Editing a minibinder against a YdhG-like domain-containing protein

The target is a YdhG-like domain-containing protein from Flavobacteriia.

Target sequence: MSTPIFPPNRPFTKKRCFEWRAFIRTQCPNAEEVISYGMPAFKETKVLVYYEAFKNHVGFYPTAAPIVRFEEELKASGLTFSKGAVQLPLTGVWPEALLIQMIAYRQEVAGVKVLRS

Starting binder sequence: QEPLGPDGLTATEREKLSERATNLRKMRIVATRVKKNPPGGDEREMLATVFQDYVNVFNLVAQ

Computed backbone of the complex, before any changes:
Amino acid sequence: MSTPIFPPNRPFTKKRCFEWRAFIRTQCPNAEEVISYGMPAFKETKVLVYYEAFKNHVGFYPTAAPIVRFEEELKASGLTFSKGAVQLPLTGVWPEALLIQMIAYRQEVAGVKVLRS
Amino acid sequence: QEPLGPDGLTATEREKLSERATNLRKMRIVATRVKKNPPGGDEREMLATVFQDYVNVFNLVAQ
Repeated sequence: MSTPIFPPNRPFTKKRCFEWRAFIRTQCPNAEEVISYGMPAFKETKVLVYYEAFKNHVGFYPTAAPIVRFEEELKASGLTFSKGAVQLPLTGVWPEALLIQMIAYRQEVAGVKVLRS
Repeated sequence: QEPLGPDGLTATEREKLSERATNLRKMRIVATRVKKNPPGGDEREMLATVFQDYVNVFNLVAQ
């Protein structure tokens, strides 16, 4: 039996958090990863989003505004979400195009500028 | 078919309790820091949502 690709004893949620971090760093090249109030976050001038590892998902917390704006797309995507949180599943493919749009909207509302057309 | 350990728990059960304890520690850290330096604006909104999710996960596990 071959050795697993991933190190032993790492939770599935922690692996998914690393993938989330890589995704955000690609989409928000000016954002700094910080620990704010004991929580992992991405910051440009101000905290844009928080995220957290839970037992069965990675929690994504971009404020209510992007969730309200993209509510219909979120419903169509099948992601579980609430007023201020989206649950990113531990398996399968995330709706990356939607997540990119939500992050860009969060940046716009927060007043942080991205140098793009 | 994990064997029971000395405390009467399987390794899976001990891991589940450890995860619950980790979540409670995270809740305490967040709450303590918020009390000492109350956040404003969007950050307050995001942290309140996170805290509620910690509470919801805890309640489901505790039942």

Every structure and binding outcome described here is predicted by computation, not measured.

1. Problem: The starting binder, the first parent sequence, receives p.Lys16Tyr, p.Asn37Met, p.Thr49Leu and p.Asp53Val. Its Lys16 has no stable contact, loop residue Asn37 hydrogen-bonds to target Tyr37, and Thr49 and Asp53 in helix 2 both touch target Tyr61. What happens? Solution: The mutant is expected to be a much weaker binder. It cannot be placed reliably on the target; losing hydrogen bonds, including binder Asp53's to target Tyr61, may contribute.

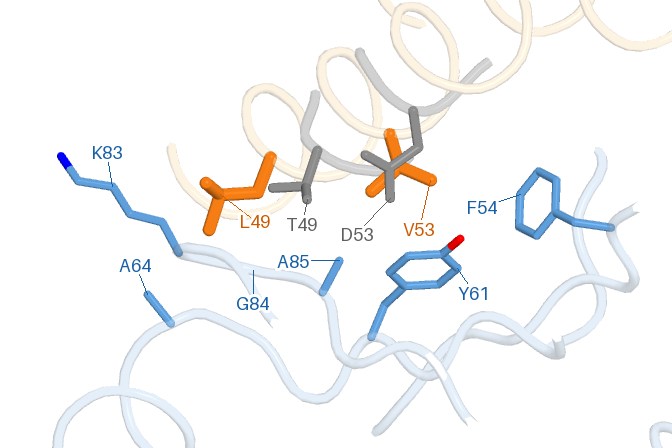
Edits p.Asp53Val and p.Thr49Leu, with old side chains gray, new ones orange, and target residues including Phe54, Tyr61 and Gly84 blue. The close-ups each come from a single predicted structure, whose polar contacts are dashed; the discussion ignores those that don't recur across predictions.

2. Problem: Binder Arg33, Leu47 and, faintly, Pro38 touch target Tyr37, while binder Val50 rests on target Met39 and Tyr61. What follows from p.Arg33Met, p.Pro38Gly, p.Leu47Phe and p.Val50Ile? Solution: A weaker binder is expected. Its Phe47 and Ile50 keep the old partners, but the binder shifts, separating its Val30 from target Met39 and its Val34 from target Tyr37. Extra bulk on helix 2 may displace helix 1.

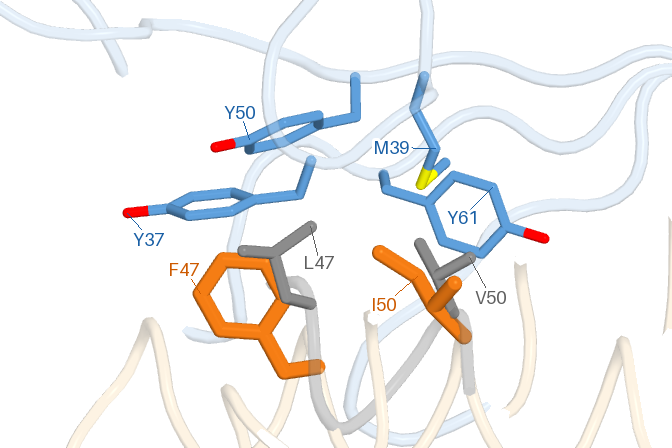
Edits p.Leu47Phe and p.Val50Ile beside target Tyr37, Met39, Tyr50 and Tyr61.

3. Problem: In binder helix 1, Val30 meets target Met39, and Arg33 meets target Tyr37 and Gly38. How do p.Val30Glu and p.Arg33Lys fare? Solution: This mutant is expected to bind far more weakly. No trustworthy complex emerges, perhaps because a charged glutamate is costly to bury against methionine.

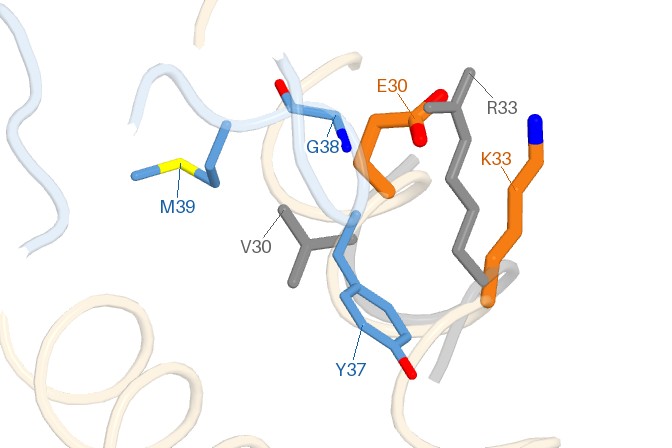
Edits p.Val30Glu and p.Arg33Lys, overlaid on the parent pose, near target Tyr37, Gly38 and Met39.

4. Problem: Binder Ile29 and Pro38 graze target Tyr37, binder Val30 touches target Met39, and binder Tyr54 lies against target Phe54 and hydrogen-bonds to target Glu52. What do p.Ile29Val, p.Val30Gln, p.Pro38Ser and p.Tyr54Leu do? Solution: They are expected to make a much weaker binder. Its placement is uncertain. Leucine lacks tyrosine's ring and hydroxyl, one plausible cause among several.

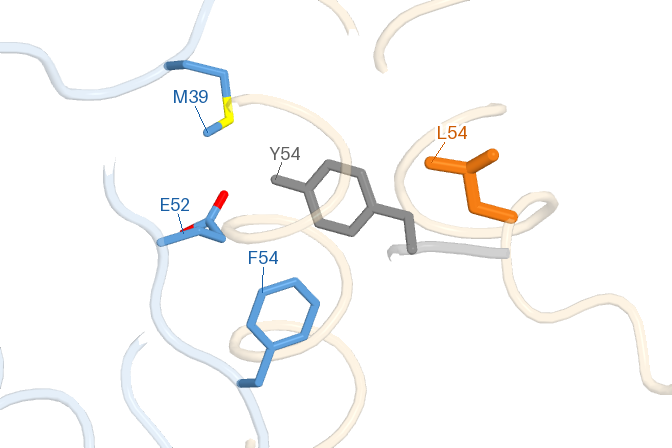
Edit p.Tyr54Leu, overlaid on the parent pose, with target Met39, Glu52 and Phe54.

5. Problem: Consider p.Val30Ile, p.Asn37Lys, p.Asp42His and p.Leu47Thr. Binder Val30 contacts target Met39, binder Asn37 and Leu47 contact target Tyr37, and binder Asp42 forms a salt bridge with target Arg106. How does binding respond? Solution: Far weaker binding is expected. Without a dependable pose, the lost charge pair and reduced nonpolar surface at position 47 are only candidate explanations.

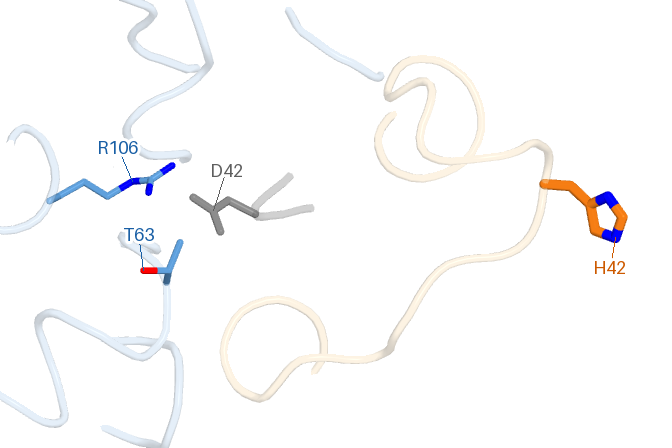
Edit p.Asp42His, superimposed on the parent pose, near target Thr63 and Arg106.

6. Problem: Binder Lys26 and Tyr54 hold target Glu52 by salt bridge and hydrogen bond respectively; binder Asn37 and Val50 meet target Tyr37 and Tyr61 respectively. What comes of p.Lys26Asp, p.Asn37Phe, p.Val50Ile and p.Tyr54Phe? Solution: The result is expected to be a much weaker binder. Its contacts are unresolved, but target Glu52 would lose a hydroxyl partner and face a like charge, probably an unfavorable combination.

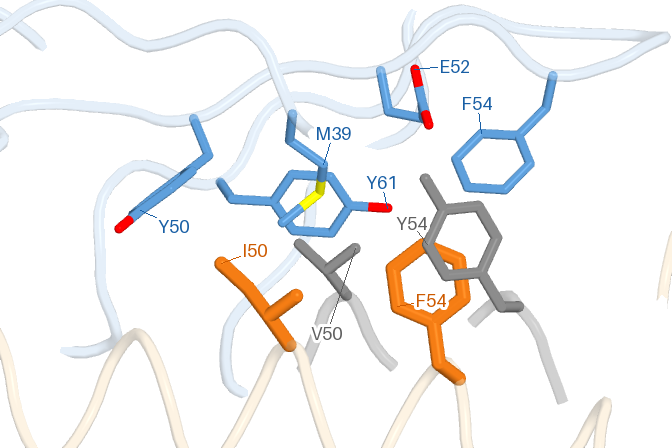
Edits p.Tyr54Phe and p.Val50Ile among target Met39, Glu52, Phe54 and Tyr61.

7. Problem: Binder Glu19 touches target Lys55, binder Pro39 and Leu47 touch target Tyr37, and binder Glu45 hydrogen-bonds to the backbone of target Ala64. What is the effect of p.Glu19Asn, p.Pro39Arg, p.Glu45Tyr and p.Leu47Met? Solution: The expectation is a far weaker binder. No clear binding arrangement appears, so the contacts cannot explain why.

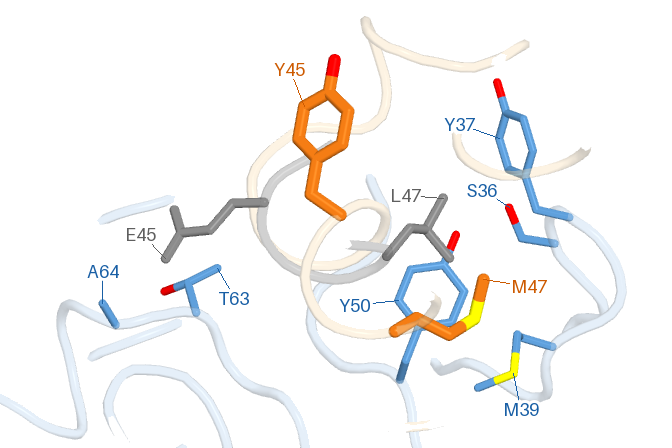
Edits p.Leu47Met and p.Glu45Tyr, overlaid on the parent pose, with target Tyr37, Tyr50, Thr63 and Ala64.

8. Problem: Binder Met46 nestles among target residues including Val47, Tyr50 and Tyr61. Binder Glu19, Lys26 and Pro39 touch target Lys55, Glu52 and Tyr37 respectively. How do p.Glu19Val, p.Lys26Arg, p.Pro39Asp and p.Met46Arg perform? Solution: This mutant is expected to be a much weaker binder. It finds no convincing position. Arginine probably suits methionine's largely nonpolar site poorly, though that edit is not tested alone.

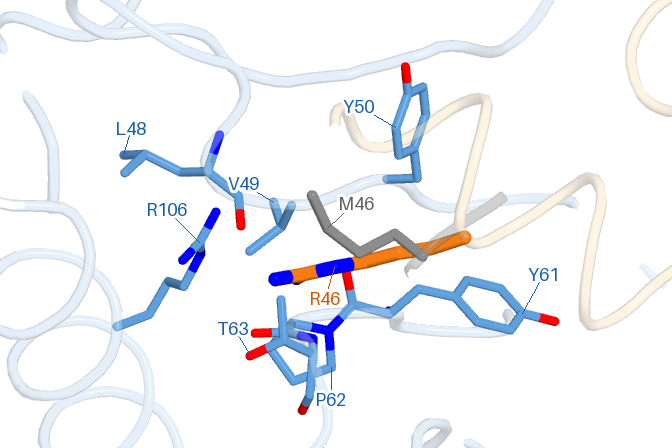
Edit p.Met46Arg, superimposed on the parent pose, among target Tyr50, Tyr61, Pro62 and Thr63.

9. Problem: Binder Val30 lies on target Met39, and binder Arg33 on target Tyr37 and Gly38. What happens with p.Val30Leu and p.Arg33Glu? Solution: The mutant is expected to be a stronger binder and becomes the parent sequence. Both new side chains rest against target Tyr37, although binder Glu19, Pro39 and Asp42 lose packing against target Lys55, Tyr37 and Arg106 respectively. Leucine's longer reach may cover the ring better, but either edit could be responsible.

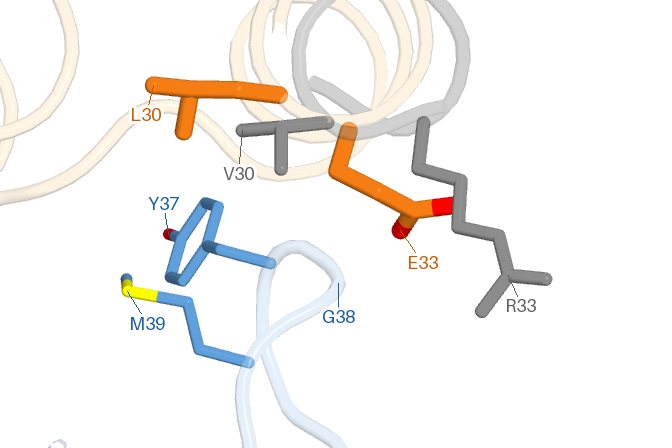
Edits p.Arg33Glu and p.Val30Leu beside target Tyr37, Gly38 and Met39.

10. Problem: Late in helix 2, binder Val57 touches target Phe54. What does p.Val57Ala do? Solution: A stronger binder is expected, and the edit is carried forward. Alanine still meets that ring, and binder Lys26 gains a hydrogen bond to the backbone of target Gly38. The smaller side chain may let the helices settle closer to the target.

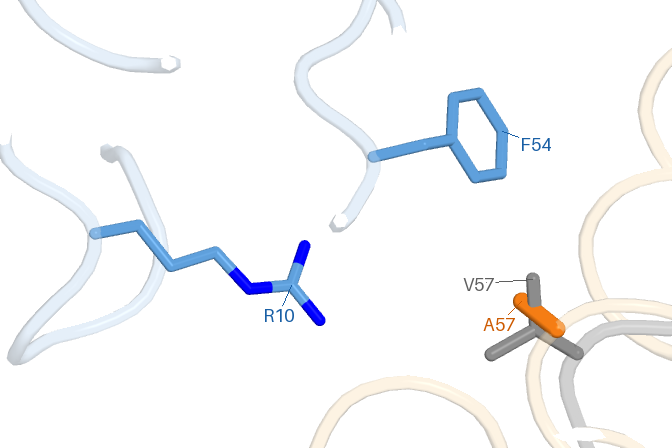
Edit p.Val57Ala with target Arg10 and Phe54.

11. Problem: Binder Pro39 now only brushes target Tyr37, while binder Asp53 touches target Phe54 and hydrogen-bonds to target Tyr61. How do p.Pro39Phe and p.Asp53Lys fare? Solution: Together they are expected to give a much weaker binder. Its Phe39 has no lasting partner, its Lys53 bonds to target His57 instead of Tyr61, and its Ala57 leaves target Phe54. Lysine cannot accept a hydrogen bond as aspartate does, which may unsettle helix 2.

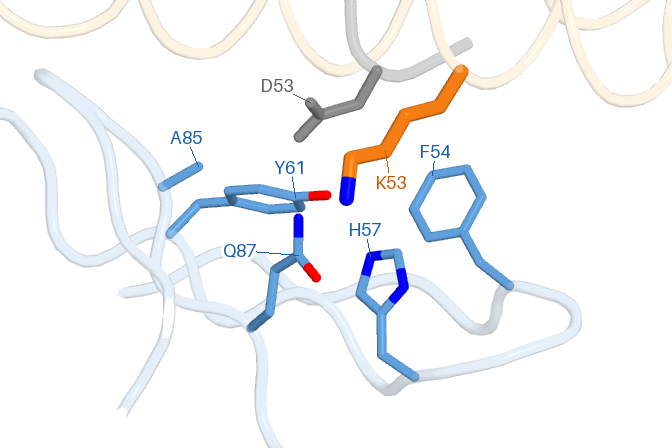
Edit p.Asp53Lys near target Phe54, His57 and Tyr61.

12. Problem: Binder Ser18 has no regular partner, binder Glu19 now forms a salt bridge with target Arg10, and binder Glu33 and Leu47 touch target Tyr37. What follows from p.Ser18Phe, p.Glu19Gln, p.Glu33Ser and p.Leu47Ala? Solution: The mutant is expected to be a weaker binder. Its Phe18 reaches target Arg10 and its Ser33 stays on target Tyr37, but its Gln19 turns to target Lys55 and its Ala47 loses contact. The lost charge pair and leucine packing probably outweigh the gains.

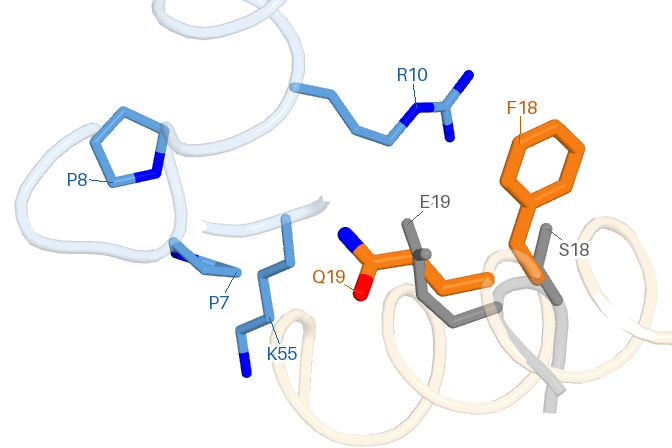
Edits p.Glu19Gln and p.Ser18Phe with target Pro7, Pro8, Arg10 and Lys55.

13. Problem: Binder Thr49 sits against Gly84 in a target loop. What is the effect of p.Thr49Ile? Solution: The mutant is expected to be a comparable binder, so the parent sequence stays. Isoleucine meets target Lys83, and binder Asp42 gains salt bridges to target Lys46 and Arg106. These contacts may be too exposed to add much.

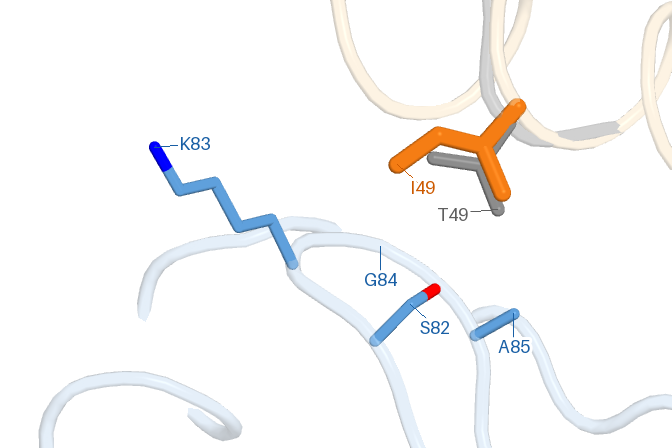
Edit p.Thr49Ile beside target Ser82, Lys83, Gly84 and Ala85.

14. Problem: Binder Glu33 leans on target Tyr37. How does p.Glu33Phe compare? Solution: Weaker binding is expected. Phenylalanine touches the same tyrosine, but despite new contacts elsewhere, binder Lys26 loses its bond to the backbone of target Gly38. A rigid ring may nudge helix 1 out of position.

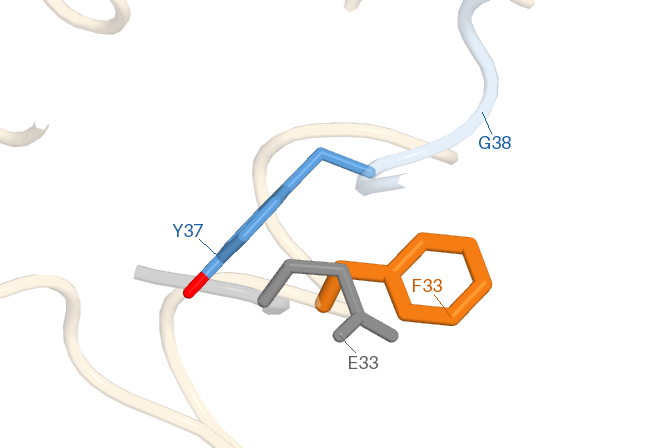
Edit p.Glu33Phe with target Tyr37 and Gly38.

15. Problem: In helix 1, binder Glu19 pairs with target Arg10, while binder Arg20 and Asn23 lack stable contacts; binder Thr49 touches target Gly84. What do p.Glu19Asp, p.Arg20Met, p.Asn23Leu and p.Thr49Ile do? Solution: This mutant is expected to be a stronger binder and becomes the parent sequence. Its Asp19 keeps the salt bridge and touches target Pro8, its Leu23 covers target Pro7 and Pro8, and its Met20 stays unengaged. Binder Ile49 meets target Lys83, which gains a salt bridge to binder Glu45. Since p.Thr49Ile alone changes little, nonpolar packing on the prolines is a plausible, though unisolated, explanation.

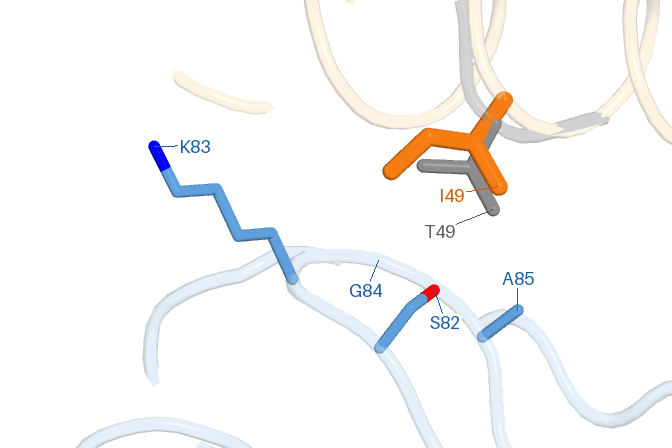
Edit p.Thr49Ile near target Ser82, Lys83, Gly84 and Ala85.

16. Problem: Binder Leu23 contacts target Pro7 and Pro8, and binder Leu30 contacts target Tyr37. What comes of p.Leu23Asn and p.Leu30Val? Solution: Restoring these starting residues is expected to yield a weaker binder. Its Asn23 leaves the prolines, its Val30 only skims the tyrosine, and its Met46 loses target Gly84. This suggests the leucines supply useful nonpolar contact, without separating their contributions.

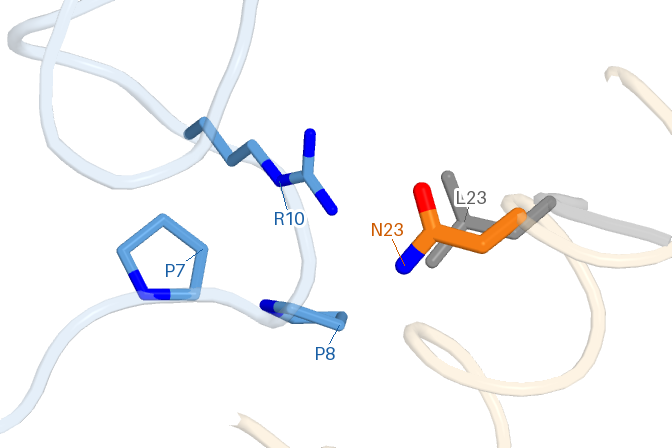
Edit p.Leu23Asn with target Pro7, Pro8 and Arg10.

17. Problem: Binder Tyr54 fits against target Pro7, Glu52 and Phe54, hydrogen-bonding to the glutamate. What happens with p.Tyr54Trp? Solution: A much weaker binder is expected. Tryptophan keeps the hydrogen bond but trades target Pro7 for Met39, while binder Lys26 and Met46 lose target Gly38 and Gly84 respectively. The larger ring probably disturbs the seating of both helices.

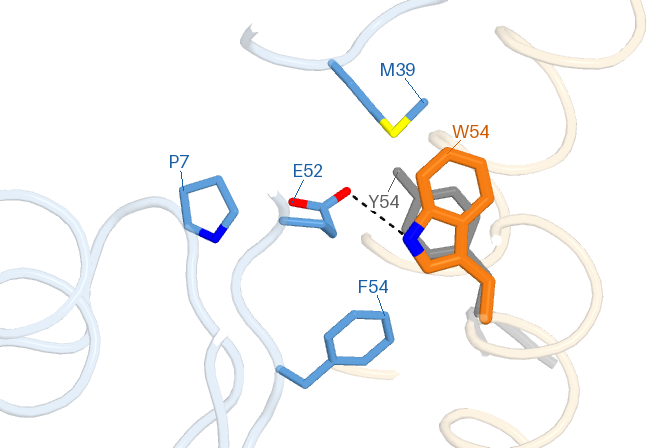
Edit p.Tyr54Trp among target Pro7, Met39, Glu52 and Phe54.

18. Problem: Binder Ile49 rests on target Lys83. How does p.Ile49Val fare? Solution: The mutant is expected to bind about equally well, and the parent sequence is retained. Valine only grazes target Ser82, Gly84 and Ala85, suggesting that packing here contributes little.

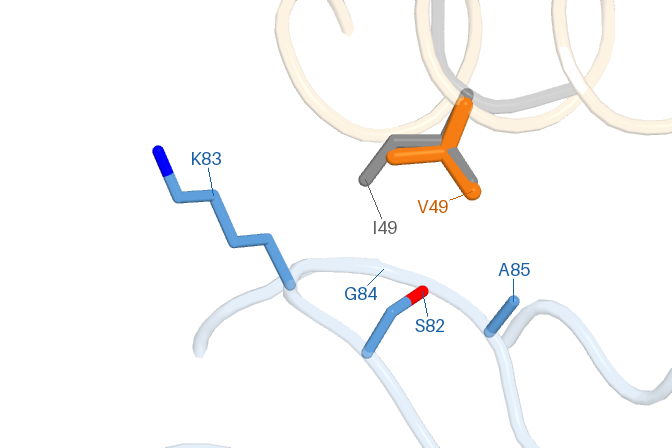
Edit p.Ile49Val beside target Ser82, Lys83, Gly84 and Ala85.

The best design overall is mutant 15, expected to be a much stronger binder than the starting sequence. It carries p.Glu19Asp, p.Arg20Met, p.Asn23Leu, p.Val30Leu, p.Arg33Glu, p.Thr49Ile and p.Val57Ala.

Final binder sequence: QEPLGPDGLTATEREKLSDMATLLRKMRILATEVKKNPPGGDEREMLAIVFQDYVNAFNLVAQ

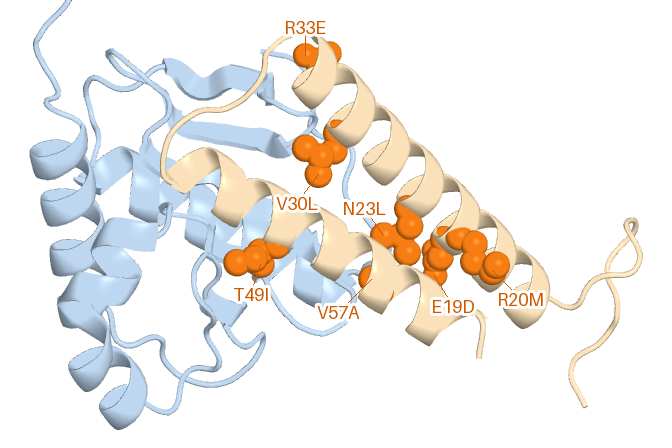
The whole final complex, with the target pale blue, the binder pale orange, and side chains that differ from the start as orange spheres.

On binder helix 1, the predictions favor leucine at positions 23 and 30, covering target Pro7, Pro8 and Tyr37. They also favor an acidic residue at 19 facing target Arg10, and glutamate over phenylalanine at 33. Binder Lys26 links target Glu52 to the backbone of target Ile5 and Gly38, and both single edits that break its Gly38 bond are expected to weaken binding.

On helix 2, the favored designs keep Met46, Leu47 and Val50 as nonpolar partners for target Tyr37, Met39, Tyr50 and Tyr61. They also keep binder Asp53 and Tyr54 hydrogen-bonded to target Tyr61 and Glu52 respectively, and place a small alanine at 57 against target Phe54. Binder position 49 accepts threonine, isoleucine or valine about equally.

The predictions argue most directly against tryptophan at binder position 54. Less certainly, because the edits come in groups, they disfavor polar or charged side chains at 30 and 46, charge reversal at 26 or 53, replacing leucine at 47, and removing the hydroxyl at 54.